Q: The target is the ferredoxin reductase component of 3-ketosteroid-9-alpha-monooxygenase from Actinomycetes, possibly just one domain: MVVQLDGETHTVSWPRHAKLLDVLLDRGLDAPFSCREGHCGACACTLRRGKVNMEVNDVLEQQDLDEGLILACQSRPETDSVEVTYDE

The starting nanobody, numbered sequentially like the target: EVQLVESGGGLVEAGGSLRLSCVASGLTVSTSAMAWFRQVPGQEREFVSHIWGPRGFTYYADSVKGRFTISRDNAKNAMYLQMNELKPDDTAVYYCAAAAKPPRNAQNSGNFLFWGQGTQVTVSS

This is the structural model for those sequences.
């Protein structure tokens, strides 16, 4: 997968069982979070390419989803190629 | 330069209400990660609430959930904390905090770059 964070682009491996936030933090990236439970939206980023599943989503509404927002702390990949950005 | 100025603190009886304000300059409240923390002397700053994101996503510490409401007003470039059903345990200096982008672990005061000078809230029994 590809992630844009703080003006830099990173390519990281994202296994299907793993949450996006955990992958980014394990890689040492400075990804934002707060609750890590799907309730607060602090981990939100924009999905540019691919598809994800969110386990818990108590905060993003349909207008957010239509704009491509996902919760990194709750997302697992559905597709082999995924791109996200925090720089929007 | 970034400045955050808190106001609205004071002395209030238990069960009462206060509304704190944080007016910002040098950053835009609607596009920044904004938070309230509080501190009792001899203790670390405690997370109270934060607000951020395009729709103003909110989150609260368990100790204040249901009693406090965070909000922001883009026209005034301000953030607010409405505090209802105040308890003596809510007595603290309340701080407005900001970061230009969402920090890792937004409940950790050490990850915020900009701070106000604080406003004292005292709740008497």
């Amino acid at each position: 997968m590809v992630v844009q964070l703080d003006g830099e682009t990173h390519t990281v491996s994202w296994p299907r069982h793993a949450k996006l936030l955990d992958v980014l933090l394990d890689r040492g990236l400075d990804a934002p979070f707060s609750c890590r439970e799907g309730h607060c939206g602090a981990c939100a980023c924009t999905l540019r390419r691919g598809k994800v599943n969110m386990e818990v989503n108590d905060v993003l509404e349909q207008q957010d989803l239509d704009e491509g927002l996902i919760l990194a702390c709750q997302s697992r990949p559905e597709t082999d190629s995924v791109e996200v950005t925090y720089d929007e | 330069e970034v400045q955050l100025v808190e106001s609205g603190g004071g002395l209030v009886e238990a069960g009462g209400s206060l509304r704190l304000s944080c007016v910002a300059s040098g950053l835009t409240v609607s596009t920044s990660a904004m938070a309230w923390f509080r501190q009792v002397p001899g203790q670390e700053r405690e997370f109270v609430s934060h607000i951020w994101g395009p729709r103003g996503f909110t989150y609260y510490a368990d100790s204040v959930k249901g009693r406090f409401t965070i909000s922001r007003d883009n026209a005034k470039n301000a953030m607010y904390l409405q505090m209802n059903e105040l308890k003596p345990d809510d007595t603290a200096v309340y701080y407005c905090a900001a970061a230009a982008k969402p920090p890792r672990n937004a409940q950790n005061s050490g990850n915020f770059l900009f701070w106000g000078q604080g406003t004292q809230v005292t709740v008497s029994s």

A: All structures and binding outcomes here are computed predictions, with nothing measured in an assay.

Q: The first step swaps binder F57→W and N105→D. In CDR2, F57 lies against target G41, V59, L60 and D64; in CDR3, N105 meets target F33. Does the modelled complex tighten or loosen?

A: It tightens, making this the baseline. W57 gives up target D64 but reaches A44 and L69, while D105 keeps the old contacts. The larger ring probably covers this hydrophobic patch better, though either swap could contribute.

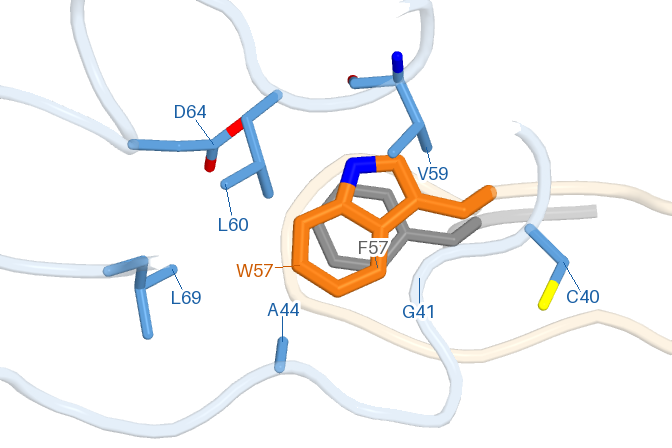
F57→W near target G41, A44, V59, L60 and L69, with the old side chain gray, the new orange and target residues blue. These views use one predicted model apiece and draw its polar contacts as dashes; the description keeps to bonds found in a majority of the models.

Q: Next are W57→T, on that patch, and P102→L, where proline grazes target P32 and A42. Do they help or harm predicted binding?

A: They harm it greatly. L102 rests on target A42, but T57 reaches only C40, and binder P103 and D105 lose their backbone hydrogen bonds to target F33. Threonine seems too small for the patch.

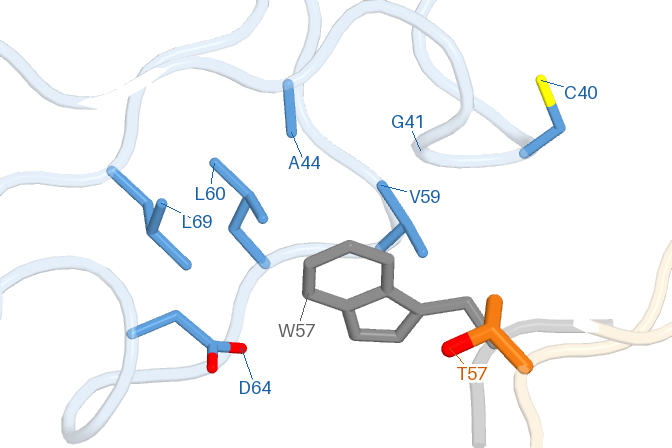
W57→T near target C40, G41, V59 and L60.

Q: Take W57→R with R104→I, whose arginine lies on target D30 and F33. Is less predicted affinity retained?

A: Yes, far less, with no reliable placement of the binder. A charge on the hydrophobic patch is a plausible cause.

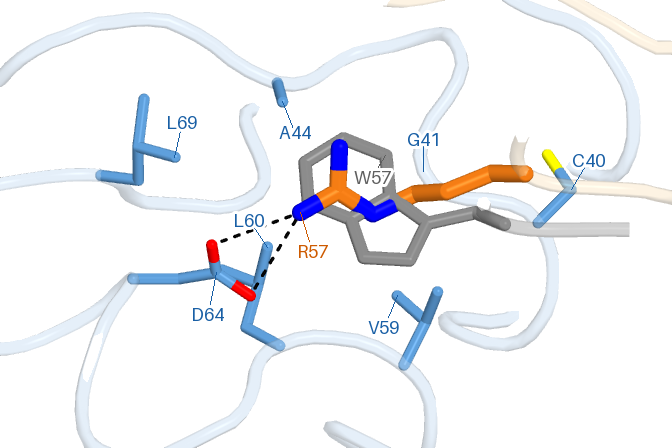
W57→R near target A44, V59, L60 and L69.

Q: P102→M comes with Q107→T, whose glutamine hydrogen-bonds to target S34. Is the modelled complex tighter or looser?

A: Neither, so the baseline stays. M102 settles against target P32 and A42, while T107 only brushes S34 and a few neighbouring contacts go. Gains and losses may cancel.

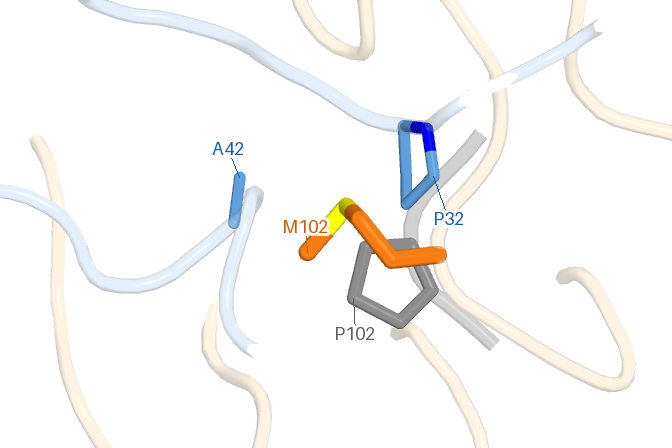
P102→M beside target P32 and A42.

Q: K101→G replaces a lysine salt-bridged to target D6, and D105→H changes a contact with target F33. Help or harm, as predicted?

A: Harm. H105 keeps the old contacts, but G101 makes no lasting ones. Losing the lysine may matter, although binder R104 takes over the bridge to target D6.

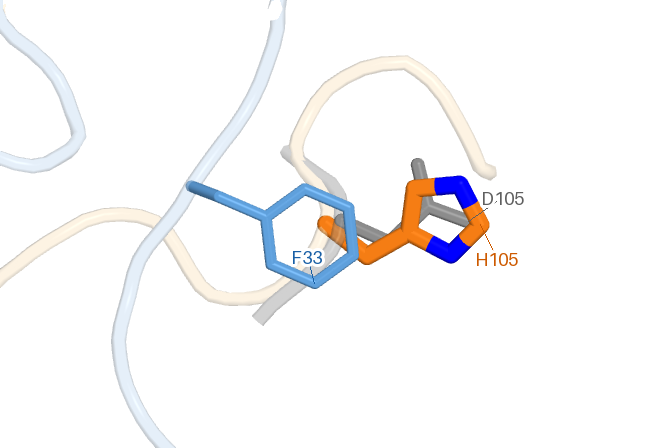
D105→H beside target F33.

Q: Y59 lies against target C35, H39 and C40, and P103 bonds to target F33's backbone. Do Y59→V and P103→M retain less computed affinity?

A: Yes, much less, and the binding position becomes uncertain. Valine may be too short to replace the ring, but methionine could also be responsible.

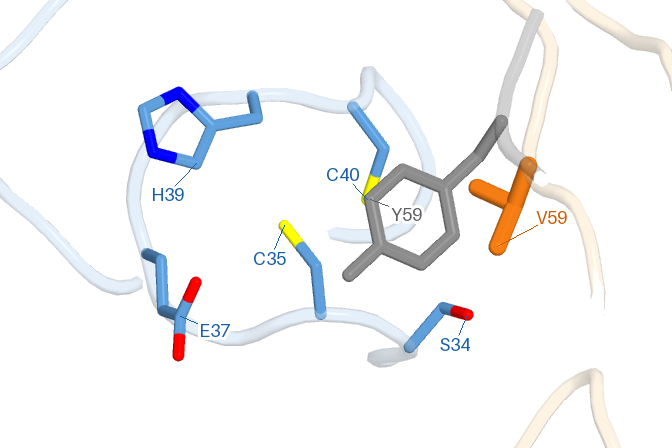
Y59→V near target C35, H39 and C40.

Q: A106 bonds to target F33's backbone, and Q107 to target S34. Do A106→K and Q107→R tighten or loosen the modelled complex?

A: They loosen it severely, leaving no dependable arrangement. Two long, positive side chains may crowd a loop that sits close against the target.

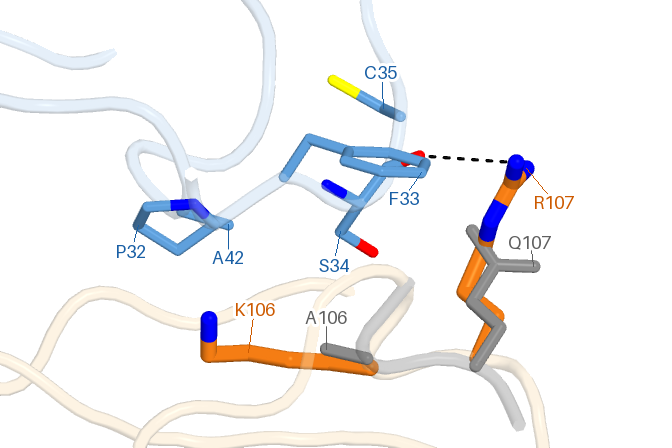
A106→K and Q107→R near target F33 and S34.

Q: Consider R55→I, where arginine touches target D64, with D105→L at target F33. Does predicted binding benefit or suffer?

A: It suffers badly, and the model cannot place the binder with confidence. Isoleucine probably suits the acidic surface around target D64 poorly, though the swaps are not separated.

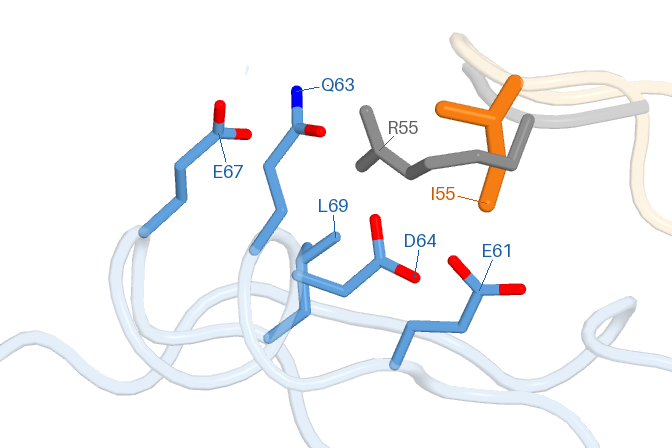
R55→I near target E61, D64 and E67.

Q: Y59→W changes the ring on target C35, H39 and C40, and D105→K the residue on target F33. Is expected affinity lower?

A: Yes, far lower, with no trustworthy structure to inspect. Tryptophan may be too bulky here, or lysine unwelcome.

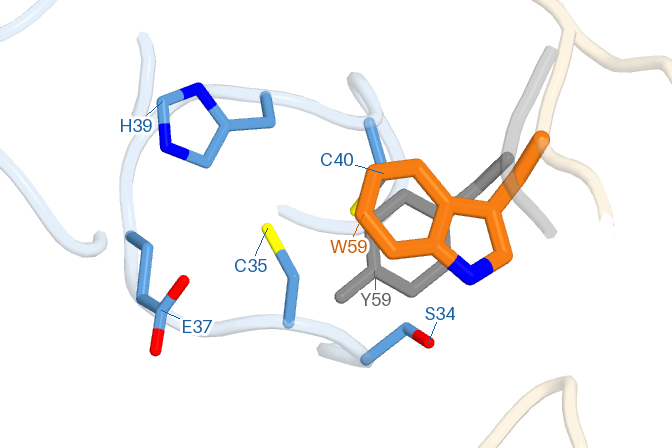
Y59→W near target C35, H39 and C40.

Q: R55→G and Q107→P replace the partners of target D64 and S34. Tighter or looser in the model?

A: Much looser, and the docking is unresolved. Glycine has no side chain to offer the acidic surface, while proline cannot reproduce glutamine's hydrogen bond and may distort CDR3.

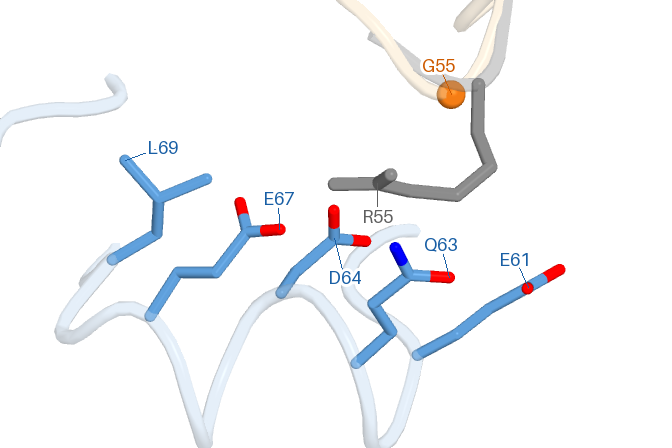
R55→G near target E61, D64 and E67, with the variant overlaid on the earlier design's pose.

Q: P54 just brushes target D64, while Y59 covers target C35, H39 and C40. Do P54→L and Y59→A help or harm predicted binding?

A: They harm it. L54 has no stable contact, A59 only skims target S34 and C40, and binder P103 and D105 lose their backbone bonds. The tyrosine may help seat the whole interface.

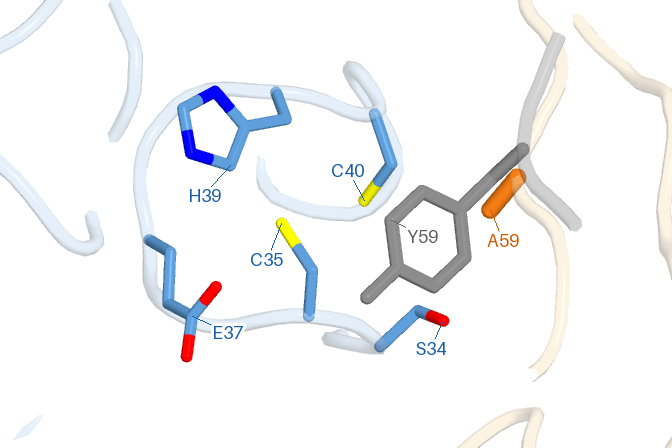
Y59→A near target S34, C35, H39 and C40.

Q: Binder A33, in CDR1, has no steady contact, and D105 meets target F33. Do A33→F and D105→F retain less predicted affinity?

A: No, they hold more and become the baseline. Binder F33 reaches target A42, and F105 lies against target F33 and S34. The backbone bond to target F33 shifts from binder position 105 to R104. Both rings plausibly bury more surface, so neither gets sole credit.

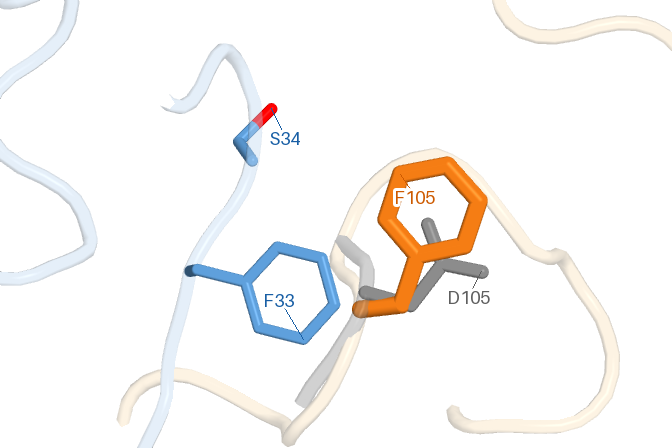
D105→F beside target F33 and S34.

Q: K101 bridges to target D6, and P103 now grazes target P32 and F33. Do K101→N and P103→L tighten or loosen the computed complex?

A: They loosen it. L103 gains a backbone bond to target F33, but N101 loses touch with the target. Again, the missing positive charge is a suspect.

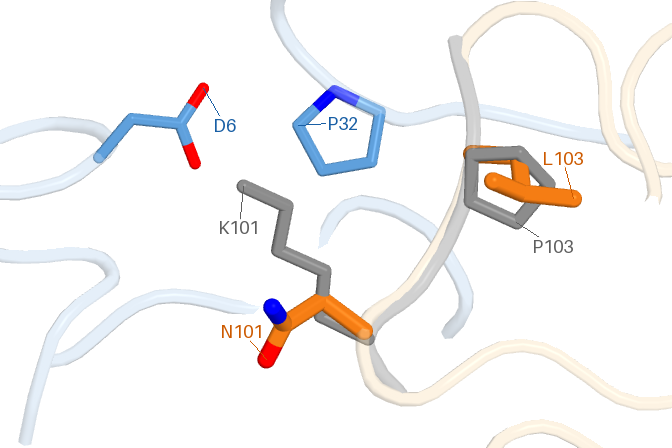
P103→L and K101→N near target D6 and P32.

Q: T58 skims target H39 and C40, while R104 contacts target F33 through packing and a backbone bond. Do T58→N and R104→F help or harm the prediction?

A: Neither, really, so the baseline stands. N58 brushes target H39, and F104 adds target L25 and D30. However, binder R55 leaves target D64, and W57 trades target A44 and L69 for a hydrogen bond to V59's backbone, perhaps offsetting the gain.

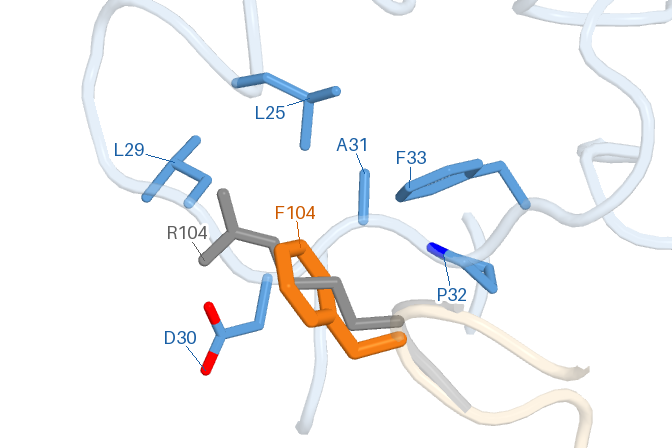
R104→F near target L25, D30 and F33.

Q: Now W57→F on the hydrophobic patch, with R104→K at target F33. Does less modelled affinity remain?

A: Yes, less. K104 forms a salt bridge with target D30, but F57 misses target G41, A44 and L69. As in the first step, tryptophan's reach appears valuable.

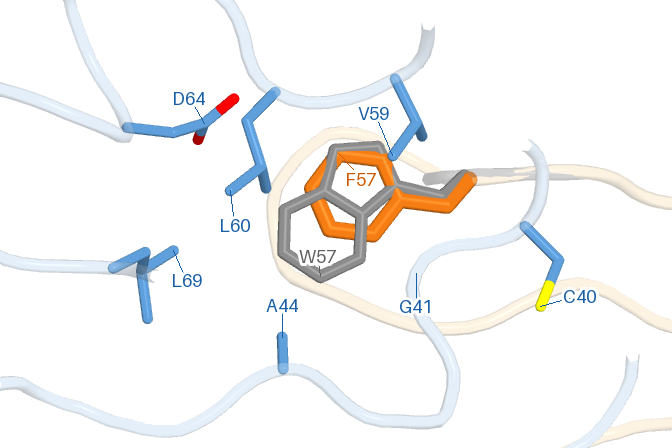
W57→F near target G41, A44, V59, L60 and L69.

Q: T58→A alters the light contact with target H39 and C40, and A106→T a residue bonded to target F33's backbone. Is the predicted complex tighter or looser?

A: Far looser. A58 still brushes target H39, and T106 even adds hydrogen bonds to target F33 and S34. Binder R104 and F105 lose some packing, hinting at crowding, but the contacts don't explain so large a drop.

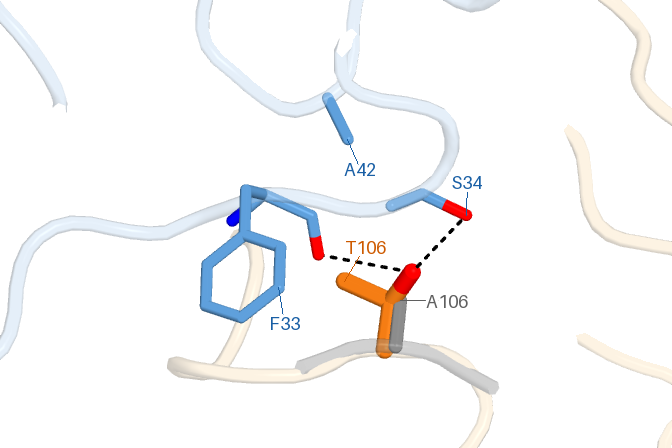
A106→T beside target F33, S34 and A42.

Q: A100 has no steady target contact, and R104 lies on target F33. Do A100→P and R104→L help or harm predicted binding?

A: They help, giving a new baseline. L104 keeps the contacts with target F33 and adds D30. P100 stays off the target but may stiffen CDR3; their shares are unknown.

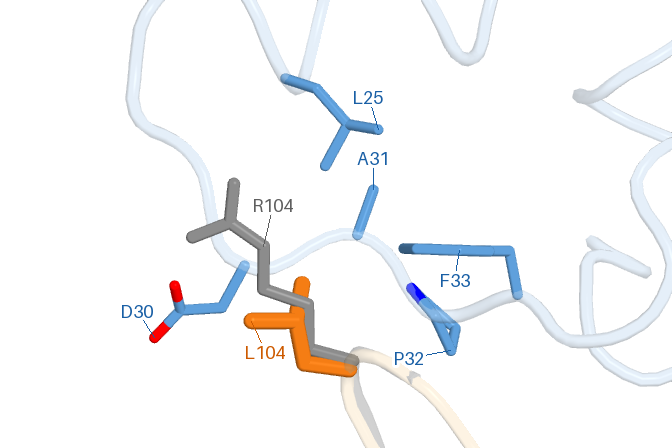
R104→L near target D30 and F33.

Q: A99 also lacks steady contact, and P103 grazes target P32 and F33. Do A99→V and P103→A retain less expected affinity?

A: No, they hold more, and both are kept. V99 stays off the target, and A103 skims target D30, A31 and P32. Binder K101 gains a salt bridge to target D87, while L104 trades packing on target F33 for a backbone bond to A31. The loop seems to settle differently.

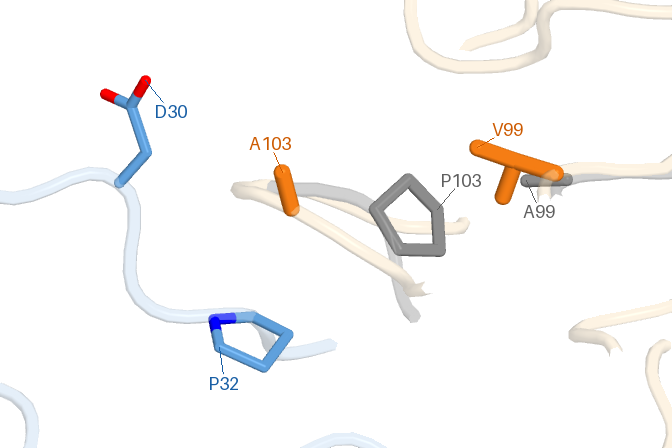
P103→A and A99→V, with target D30 and P32.

Q: Which design is best overall?

A: That one, predicted to bind far better than the start, with a confidently modelled interface. It carries A33→F, F57→W, A99→V, A100→P, P103→A, R104→L and N105→F.

Its sequence: EVQLVESGGGLVEAGGSLRLSCVASGLTVSTSFMAWFRQVPGQEREFVSHIWGPRGWTYYADSVKGRFTISRDNAKNAMYLQMNELKPDDTAVYYCAAVPKPALFAQNSGNFLFWGQGTQVTVSS

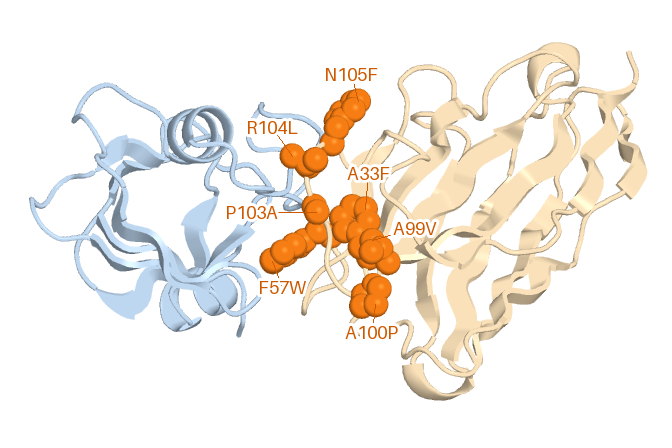
The final complex, with the target pale blue, the binder pale orange and side chains changed from the start as orange spheres.

Q: What does this target want from a binder?

A: Swaps came in pairs, so each preference is an inference. In CDR2, the predictions favor W57 across the patch of target G41, A44, V59, L60 and L69, Y59 on target C35 and C40, and positive R55 by target D64 and E67. Binder H50, never varied, bonds to target S34.

They favor a CDR3 whose backbone bonds to target A31 and F33, with small residues at 103 and 106, leucine at 104 and phenylalanine at 105. K101 supplies a charge for target D87, and Q107 a hydrogen bond to target S34, though threonine there is tolerated in one pairing. From CDR1, binder F33 adds a ring against target A42.

The predictions argue against shrinking or charging binder position 57, replacing R55, Y59 or K101, or enlarging A106. Extra hydrogen bonds or salt bridges do not guarantee better predicted binding when packing is lost.